Minibinder design against the type 1 fimbrial protein, candidate by candidate

The target is the type 1 fimbrial protein from Enterobacteriaceae.

Target sequence: MSYKKLALAAIVALGMVSSVQAEDEVVPPAGNAAQNQGSGTIKFHGFVNTGACSITPETQNQTVELGSIAKHVLDNGEMKSTPKPFSIKLENCDTSNLQDKTVSTTFTGDTIQDDILAVTGDVTGAGVALGLENGTPIKLNEAIVNPIMDGSNELHFSAYLQGLGEQGGVTPGEFNSSAQFTLAYQ

Starting minibinder: QEVNIEELDYEELKTYIFKELMAILRQLRKNYKDHPLYKEVFFTLQRIMQAASVQDAADARAGIKRGHQ

In silico complex, binder last:
């Protein structure tokens, strides 16, 4: 029986060997230049999917600023703010295995009325509507179809604040909303 | 195929336009891919086809069944 194997087993078995190894806290003086050197962590995040295109990071998770909207715009007339354009940018598209060479975009989210997204924050009496770039309203849970080409494509939409016509009108303040989108290729 | 355009309602007309533009895009890809105006024409047609794809839920489902035509 080798003393080397017995000594290793004894060190592990005692568990308090960390206390014995902690006696090595009498390490070389901390005056080493390395103790004052900066360090950090860089984290990388992403997805790999089976779709025909990549989605650019800046449009996969984006914030659309609707601006500072005057209350009277939401209380009168069409009761909607100026549509603000946004896009979903696709890159590295390969359509060779697609029959129709199209992408279907479906928006979903929490709604206050049919096809009007609920808002959180200070605002009451309004919600966020989605549309085509020209402001033509679109429906949630309904596919919007674009033909695509190999390489780069952009899918163009808009968002705007919609007054609901409630008594007393829209309550001013800060608001937030969100929608999810899904792409399907054909 | 023969389609009587005057008998189509608005949603049916949009579905018909979408399909006809798909056929034009196939020819564009096949014959004009290297033309200097290719991208400009493609993206113009893309915007029209996107607009034509916007239908109410009932007509969208009916359009799928009419895809047998």

Every structure and every binding outcome described here was computed, and none was measured in a lab.

1. The first candidate carried a single substitution, Ala57Lys, on helix 3 of the starting design. Its predicted affinity class was compromised, so the starting design remained the best design so far. Ala57 had made only slight contact with the target's Lys139, while Lys57 lay against the target's Glu142. That pairing of opposite charges looks sensible, but the whole pose shifted with it. The binder's Gln46 gave up the target's Pro147 for a hydrogen bond to Asn153, and the binder's Gln50 lost Leu132 while gaining a hydrogen bond to the backbone of Glu154. The contacts don't clearly explain the result.

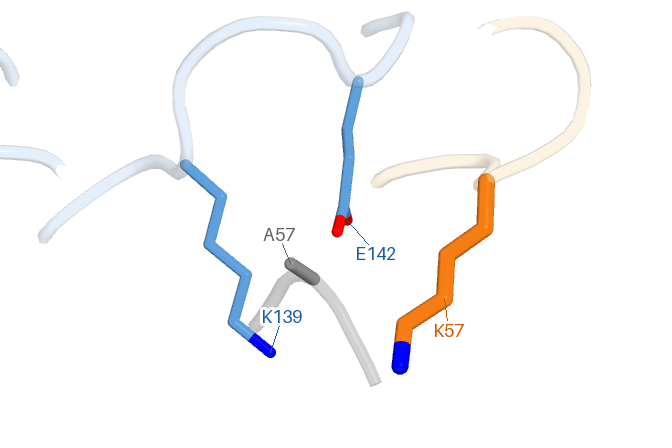
Close-up of Ala57Lys near the target's Lys139 and Glu142, with the old side chain in gray, the new one in orange, target residues in blue, and the old binder laid onto the new pose. In every panel, a dashed line is a polar contact in that particular model; the description keeps to bonds found in a majority of the models.

2. The next candidate combined Phe42Trp + Ser53Ala, both on helix 3. Its association with the target was predicted to be strongly disfavored relative to the best design so far, and neither substitution was kept. Phe42 had rested on the target's Pro147, Ile148 and Met149. Ser53 had touched the target's Val145 and hydrogen-bonded to its backbone. The model gave no trustworthy placement for the variant, so its new contacts can't be described. Alanine has no hydroxyl to replace serine's hydrogen bond, which may be part of the cost, but the two changes weren't separated.

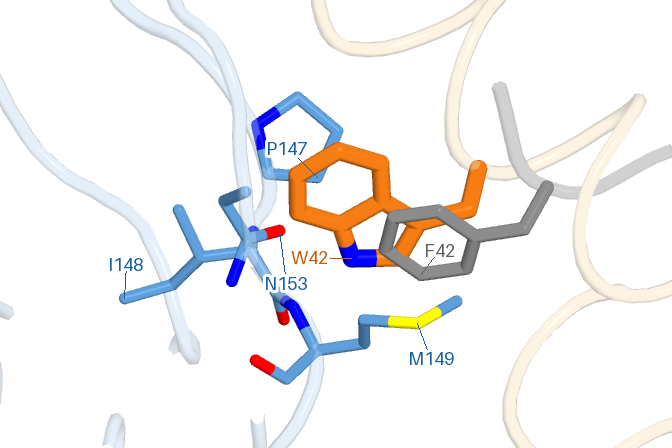
Close-up of Phe42Trp, the variant laid onto the earlier design's pose, with the target's Pro147, Ile148, Met149 and Asn153.

3. This candidate carried Phe43Trp + Asp56Glu, again on helix 3. Binding was predicted to hold at about the same level, and the best design so far stayed as it was. Phe43 had sat against the target's Met149, and Trp43 did the same. Asp56 had only brushed the target's Lys139, whereas Glu56 reached Thr136. Nearby, the binder's Ala57 picked up contact with the target's Asp115 and a backbone-to-backbone hydrogen bond with Pro137. One large aromatic side chain replaced another against Met149, which probably explains why so little changed.

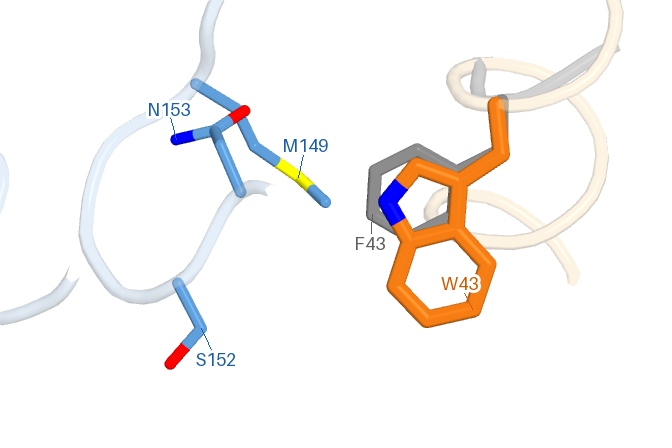
Close-up of Phe43Trp with the target's Met149, Ser152 and Asn153.

4. Here the pair was Phe43Leu + Asp56Glu. With it, the overall complex was predicted to be much more loosely bound, and the best design so far was unchanged. The starting contacts were those just described, Phe43 on the target's Met149 and Asp56 close to Lys139, but no reliable pose came back for the variant. Asp56Glu had also been present in the previous candidate, which held its level, so the difference between the two lies in leucine versus tryptophan at position 43. Leucine is smaller and has no aromatic ring, so it may cover Met149 less well.

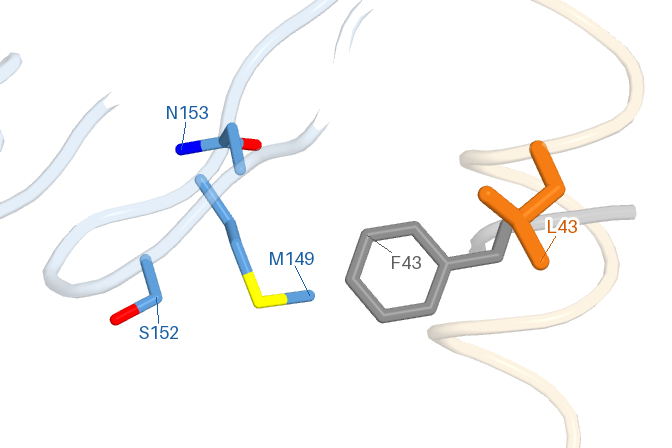
Close-up of Phe43Leu, the variant laid onto the earlier design's pose, with the target's Met149, Ser152 and Asn153.

5. This candidate had one substitution, Phe43Arg. As a result, affinity was predicted to increase, and Arg43 was carried forward in a new best design so far. The contact between Phe43 and the target's Met149 gave way to a salt bridge with Glu133 and contact with His156. The pose shifted too. The binder's Lys19 formed a salt bridge with the target's Asp100, and Met22 moved from Asp100 to Lys101 and Pro147. Meanwhile Phe18 lost Val145 and Leu25 lost Pro147. Since this was a lone change, the gain belongs to it, and a plausible reason is the positive charge meeting the target's acidic Glu133.

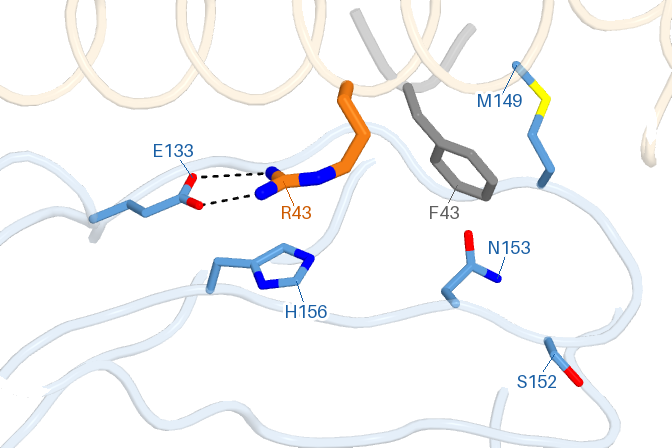
Close-up of Phe43Arg with the target's Glu133, Met149, Ser152, Asn153 and His156.

6. The next candidate carried Arg29Met, on helix 2, + Arg43Phe, which put the starting residue back. Its predicted affinity class was badly compromised, and both arginines stayed in the best design so far. Arg29 had rested on the target's Met149 and hydrogen-bonded to the backbone of Asp150 and Ser152. Met29 kept only the contact with Met149. Phe43 just grazed Met149, and the Arg43 salt bridge with Glu133 was gone. The binder's Arg26 gained hydrogen bonds to the backbone of the target's Lys101 and Ile148, evidently not enough to compensate. Losing two charged side chains at once probably hurt, though their shares can't be told apart.

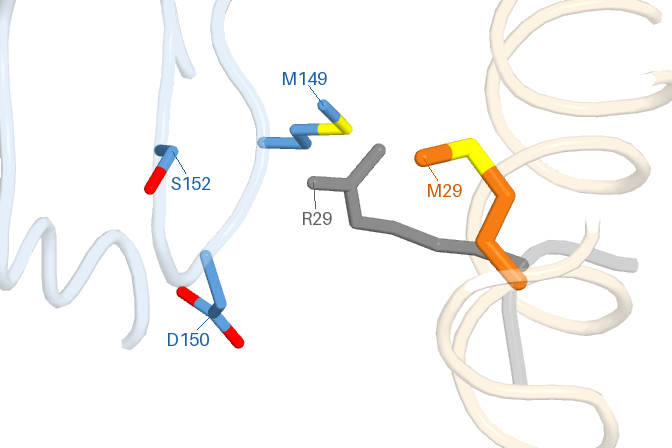
Close-up of Arg29Met with the target's Met149, Asp150 and Ser152.

7. Ala57Lys was then tried again, this time alongside Arg43. For this binder, the association with the target was predicted to be about on par with the best design so far, which was left alone. Ala57 had hardly met the target's Glu142, and Lys57 made proper contact with it. The binder's Met49 also gained Val145 and Asn146. Against that, Lys19 lost its salt bridge with the target's Asp100, and Arg61 lost its contact with Glu142. One basic side chain seems to have taken over the acidic residue from another, which would fit a result with no net gain.

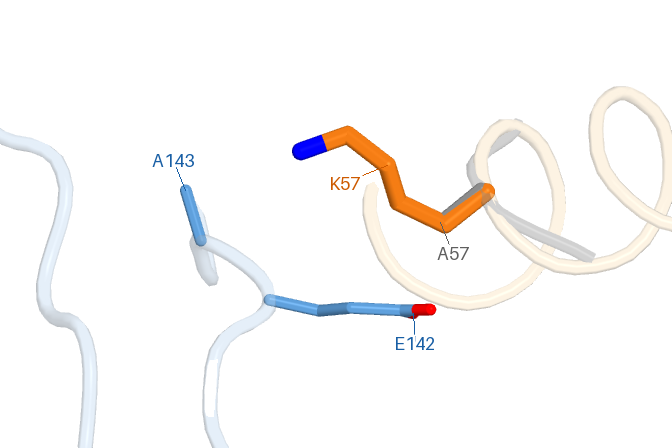
Close-up of Ala57Lys with the target's Glu142 and Ala143.

8. This candidate joined Phe42Gln + Arg47His on helix 3. Binding was predicted to worsen, and neither substitution was kept. Phe42 had covered the target's Pro147 and Met149, while Gln42 made only faint contact with Met149 and Asn153. Arg47 had held a salt bridge with the target's Glu133, and His47 made a hydrogen bond to it instead. The binder's Met22 and Leu25 moved onto Met149, but Lys19 lost its salt bridge with Asp100. Swapping an aromatic ring for a polar chain likely weakened the greasy contact at Pro147, although the histidine may have contributed as well.

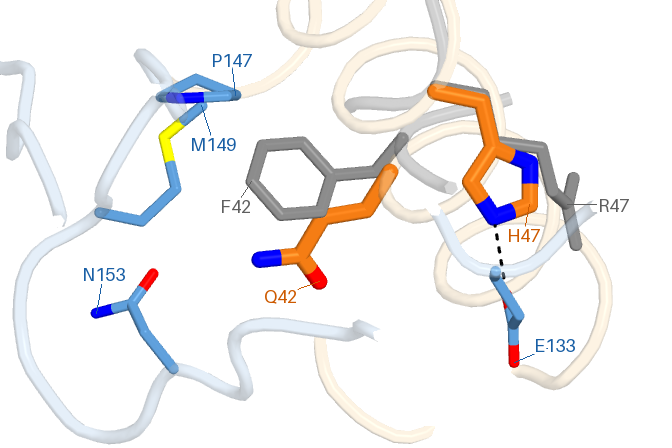
Close-up of Phe42Gln and Arg47His with the target's Glu133, Pro147, Met149 and Asn153.

9. Next came Met22Val, on helix 2, + Gln50Thr, on helix 3. With these, the overall complex was predicted to be far more loosely bound, and the best design so far stood. Met22 had touched the target's Lys101 and Pro147. Gln50 had been much busier, lying against Leu132, Ile144 and Asn146, hydrogen-bonding to Asn146 and to the backbone of His156, and pairing backbone to backbone with Val145. The variant had no dependable pose. Both new side chains are shorter, so each may have failed to reach its old partners, but the pair can't be split.

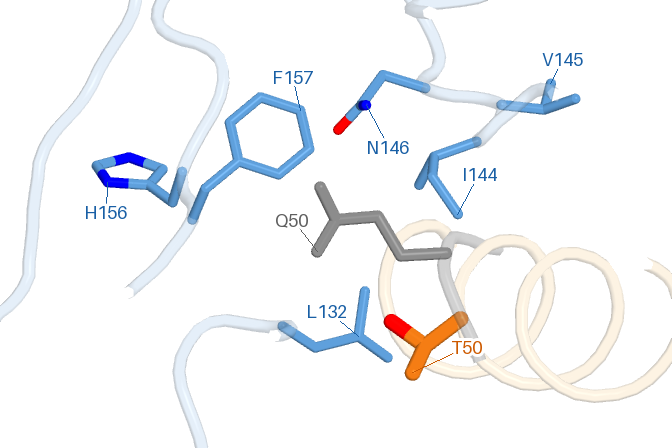
Close-up of Gln50Thr, the variant laid onto the earlier design's pose, with the target's Leu132, Ile144, Val145, Asn146, His156 and Phe157.

10. This candidate carried Phe42Tyr + Gln46Ala. As a result, affinity was predicted to increase, and both substitutions were carried forward. Phe42 had rested on the target's Pro147 and Met149. Tyr42 kept Met149, reached Asn153, and hydrogen-bonded both to Asn153 and to the backbone of Glu154. Gln46 had made that Glu154 backbone bond itself while touching Pro147, and Ala46 kept only Pro147. The binder's Met22 and Leu25 gained Met149, while Lys19 lost its salt bridge with Asp100. Tyrosine keeps the aromatic ring and adds a hydroxyl, which suits a patch that is part greasy and part polar, though the gain belongs to the pair.

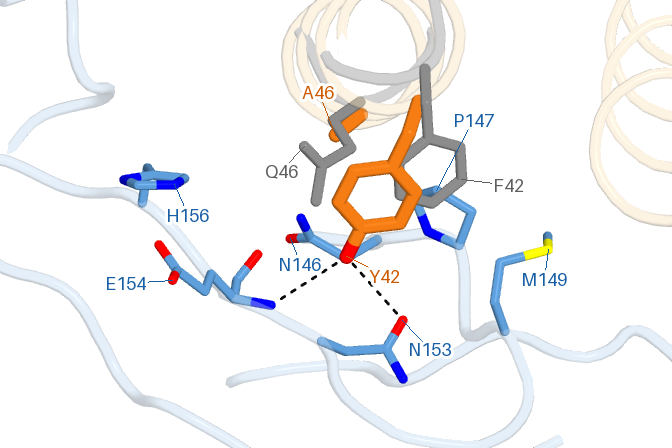
Close-up of Phe42Tyr and Gln46Ala with the target's Asn146, Pro147, Met149, Asn153, Glu154 and His156.

11. Ala46Gln, a return to the earlier residue, was now paired with Ala57Lys. The predicted affinity class was compromised, and neither change was adopted. Gln46 still touched the target's Pro147 and regained its hydrogen bond to the backbone of Glu154, and Lys57 again lay against Glu142. Elsewhere, the binder's Met22 and Leu25 lost the target's Met149, while Arg29 gained it. On paper both substituted positions gained contacts, so the contacts at those two sites don't account for the drop.

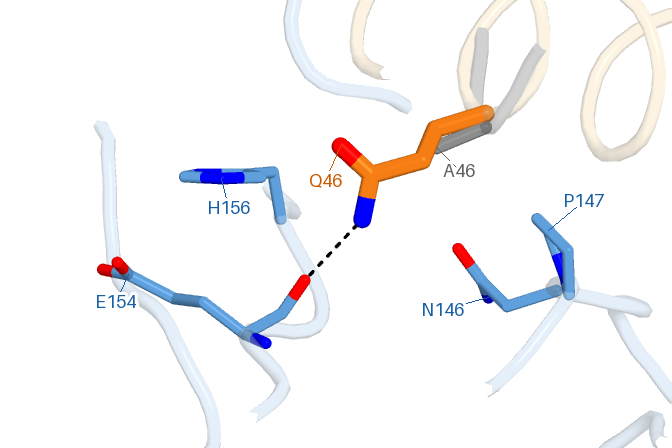
Close-up of Ala46Gln with the target's Asn146, Pro147, Glu154 and His156.

12. Ala46Gln came up again, this time with Lys65Pro in a loop. The association was predicted to be disfavored relative to the best design so far, which kept Ala46. Gln46 made the same contacts as in the previous candidate, with the target's Pro147 and the backbone of Glu154. Position 65 had no steady target contact before or after. The binder's Met22 and Leu25 again let go of Met149, and Tyr42 gained Pro147. Two candidates sharing Ala46Gln had now fallen short, which hints that glutamine fits poorly beside Tyr42, but neither tested it alone.

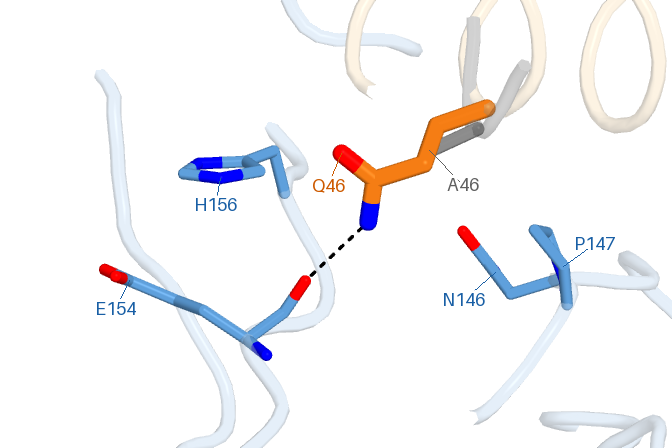
Close-up of Ala46Gln with the target's Asn146, Pro147, Glu154 and His156.

13. The next pair was Tyr42Leu + Arg47Glu. Binding was predicted to worsen by a wide margin, and both original residues were retained. Leu42 touched the target's Pro147 and Met149 but lost every hydrogen bond Tyr42 had made, to Asn153 and to the backbone of Glu154. Arg47 had formed a salt bridge with the target's Glu133, and Glu47 placed a second negative charge near it. Repulsion between those like charges is a likely contributor, alongside whatever the loss of tyrosine cost.

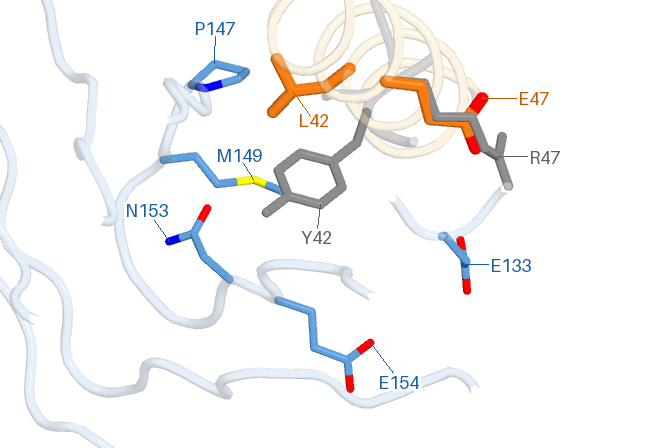
Close-up of Tyr42Leu and Arg47Glu with the target's Glu133, Pro147, Met149, Asn153 and Glu154.

14. This candidate combined Ala46Ser + Arg61Tyr, both on helix 3. With them, the overall complex was predicted to be much more loosely bound, and the best design so far did not change. Ala46 had touched the target's Pro147. Arg61 had formed a salt bridge with Glu142 while also lying against Lys139, whose charge matches its own. No believable pose was obtained for the variant. Tyrosine can't replace the salt bridge to Glu142, which may matter here, but the serine's share is unknown.

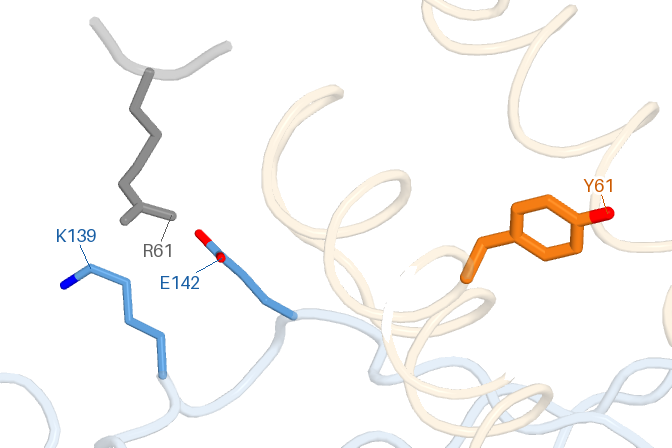
Close-up of Arg61Tyr, the variant laid onto the earlier design's pose, with the target's Lys139 and Glu142.

15. Here the substitutions were Met49Leu + Arg61Gln. As a result, affinity was predicted to decrease sharply, and neither was kept. Met49 had spanned the target's Thr102, Val145, Asn146 and Pro147, and Leu49 kept all but Thr102. Gln61 hydrogen-bonded to the target's Lys139 but no longer had a salt bridge with Glu142. The binder's Ser53 also moved from Val145 to Ile144. The loss of arginine's charge opposite Glu142 is a reasonable suspect, yet the lost contacts look modest for so large a drop.

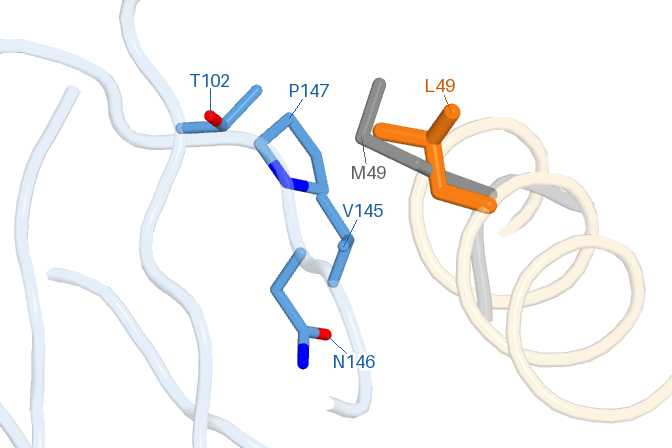
Close-up of Met49Leu with the target's Thr102, Val145, Asn146 and Pro147.

16. This candidate carried Ile17Asn, in a loop, + Ala57Lys. Its predicted affinity class was improved, and both substitutions were carried forward. Position 17 had no steady target contact before or after. Lys57 lay against the target's Glu142, as before, and now also hydrogen-bonded to the backbone of Ala143. The pose shifted, with the binder's Phe18 gaining Val145, Leu25 moving from Met149 to Pro147, and Arg26 forming a salt bridge with Asp100. Lys57 suits the acidic Glu142, but it had brought no gain in earlier candidates, so the credit stays with the combination.

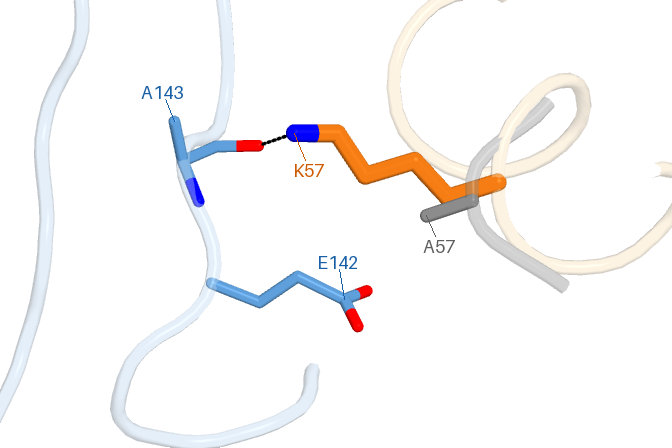
Close-up of Ala57Lys with the target's Glu142 and Ala143.

17. This candidate had Asp34Gly, in a loop, + Ala60Glu, on helix 3. Its association with the target was predicted to be about on par with the best design so far, so neither was adopted. Neither position had a steady contact with the target, before or after. With nothing at the interface altered, a flat result is unsurprising.

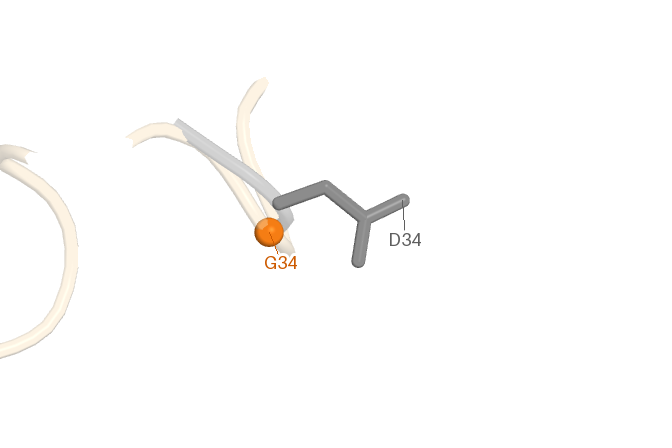
Close-up of Asp34Gly, where no target residue is close enough to be drawn.

That was the last candidate. The overall best was the design from candidate 16, which differs from the start by Ile17Asn, Phe42Tyr, Phe43Arg, Gln46Ala and Ala57Lys. It was predicted to bind far better than the starting design, with a confidently modelled interface.

Final design: QEVNIEELDYEELKTYNFKELMAILRQLRKNYKDHPLYKEVYRTLARIMQAASVQDKADARAGIKRGHQ

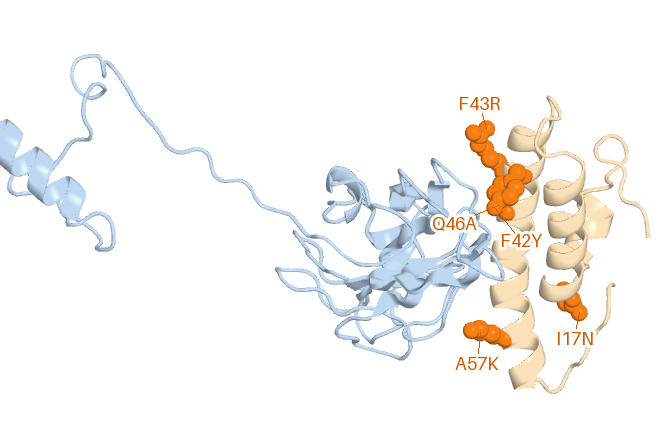
The whole final complex, with the target in pale blue, the binder in pale orange, and the side chains that differ from the start as orange spheres.

What does this target want from a binder? The predictions favor a greasy center with basic side chains around it. In the final model, the binder's Phe18, Leu25, Tyr42, Ala46 and Met49 cover the target's Val145, Pro147, Ile148 and Met149. Position 42 seems to want an aromatic ring with a polar tip. Tyrosine was the only replacement there that came with a gain, while tryptophan, glutamine and leucine all came with losses, each alongside another change. At 46, next to Tyr42, small alanine did better than glutamine or serine, again always in combinations.

Around that center, the target's Asp100, Glu133 and Glu142 call for positive charge. Arg26, Arg47, Lys57 and Arg61 answer them in the final model, and Arg29 grips the backbone of Asp100 and Lys101. Replacing Arg29, Arg47 or Arg61 always accompanied a loss, and acidic residues facing Glu133 look especially unwise. Arg43 is the one gain tied to a single substitution, though it has no steady contact in the final pose, so its benefit may be partly indirect. Lys57 helped only in the company of Ile17Asn.

Gln50 and Ser53 are best left alone, since they hydrogen-bond to the target's strand backbone and shorter or nonpolar replacements came with large predicted losses. Changes away from the interface are harder to read, and their contacts give little guidance.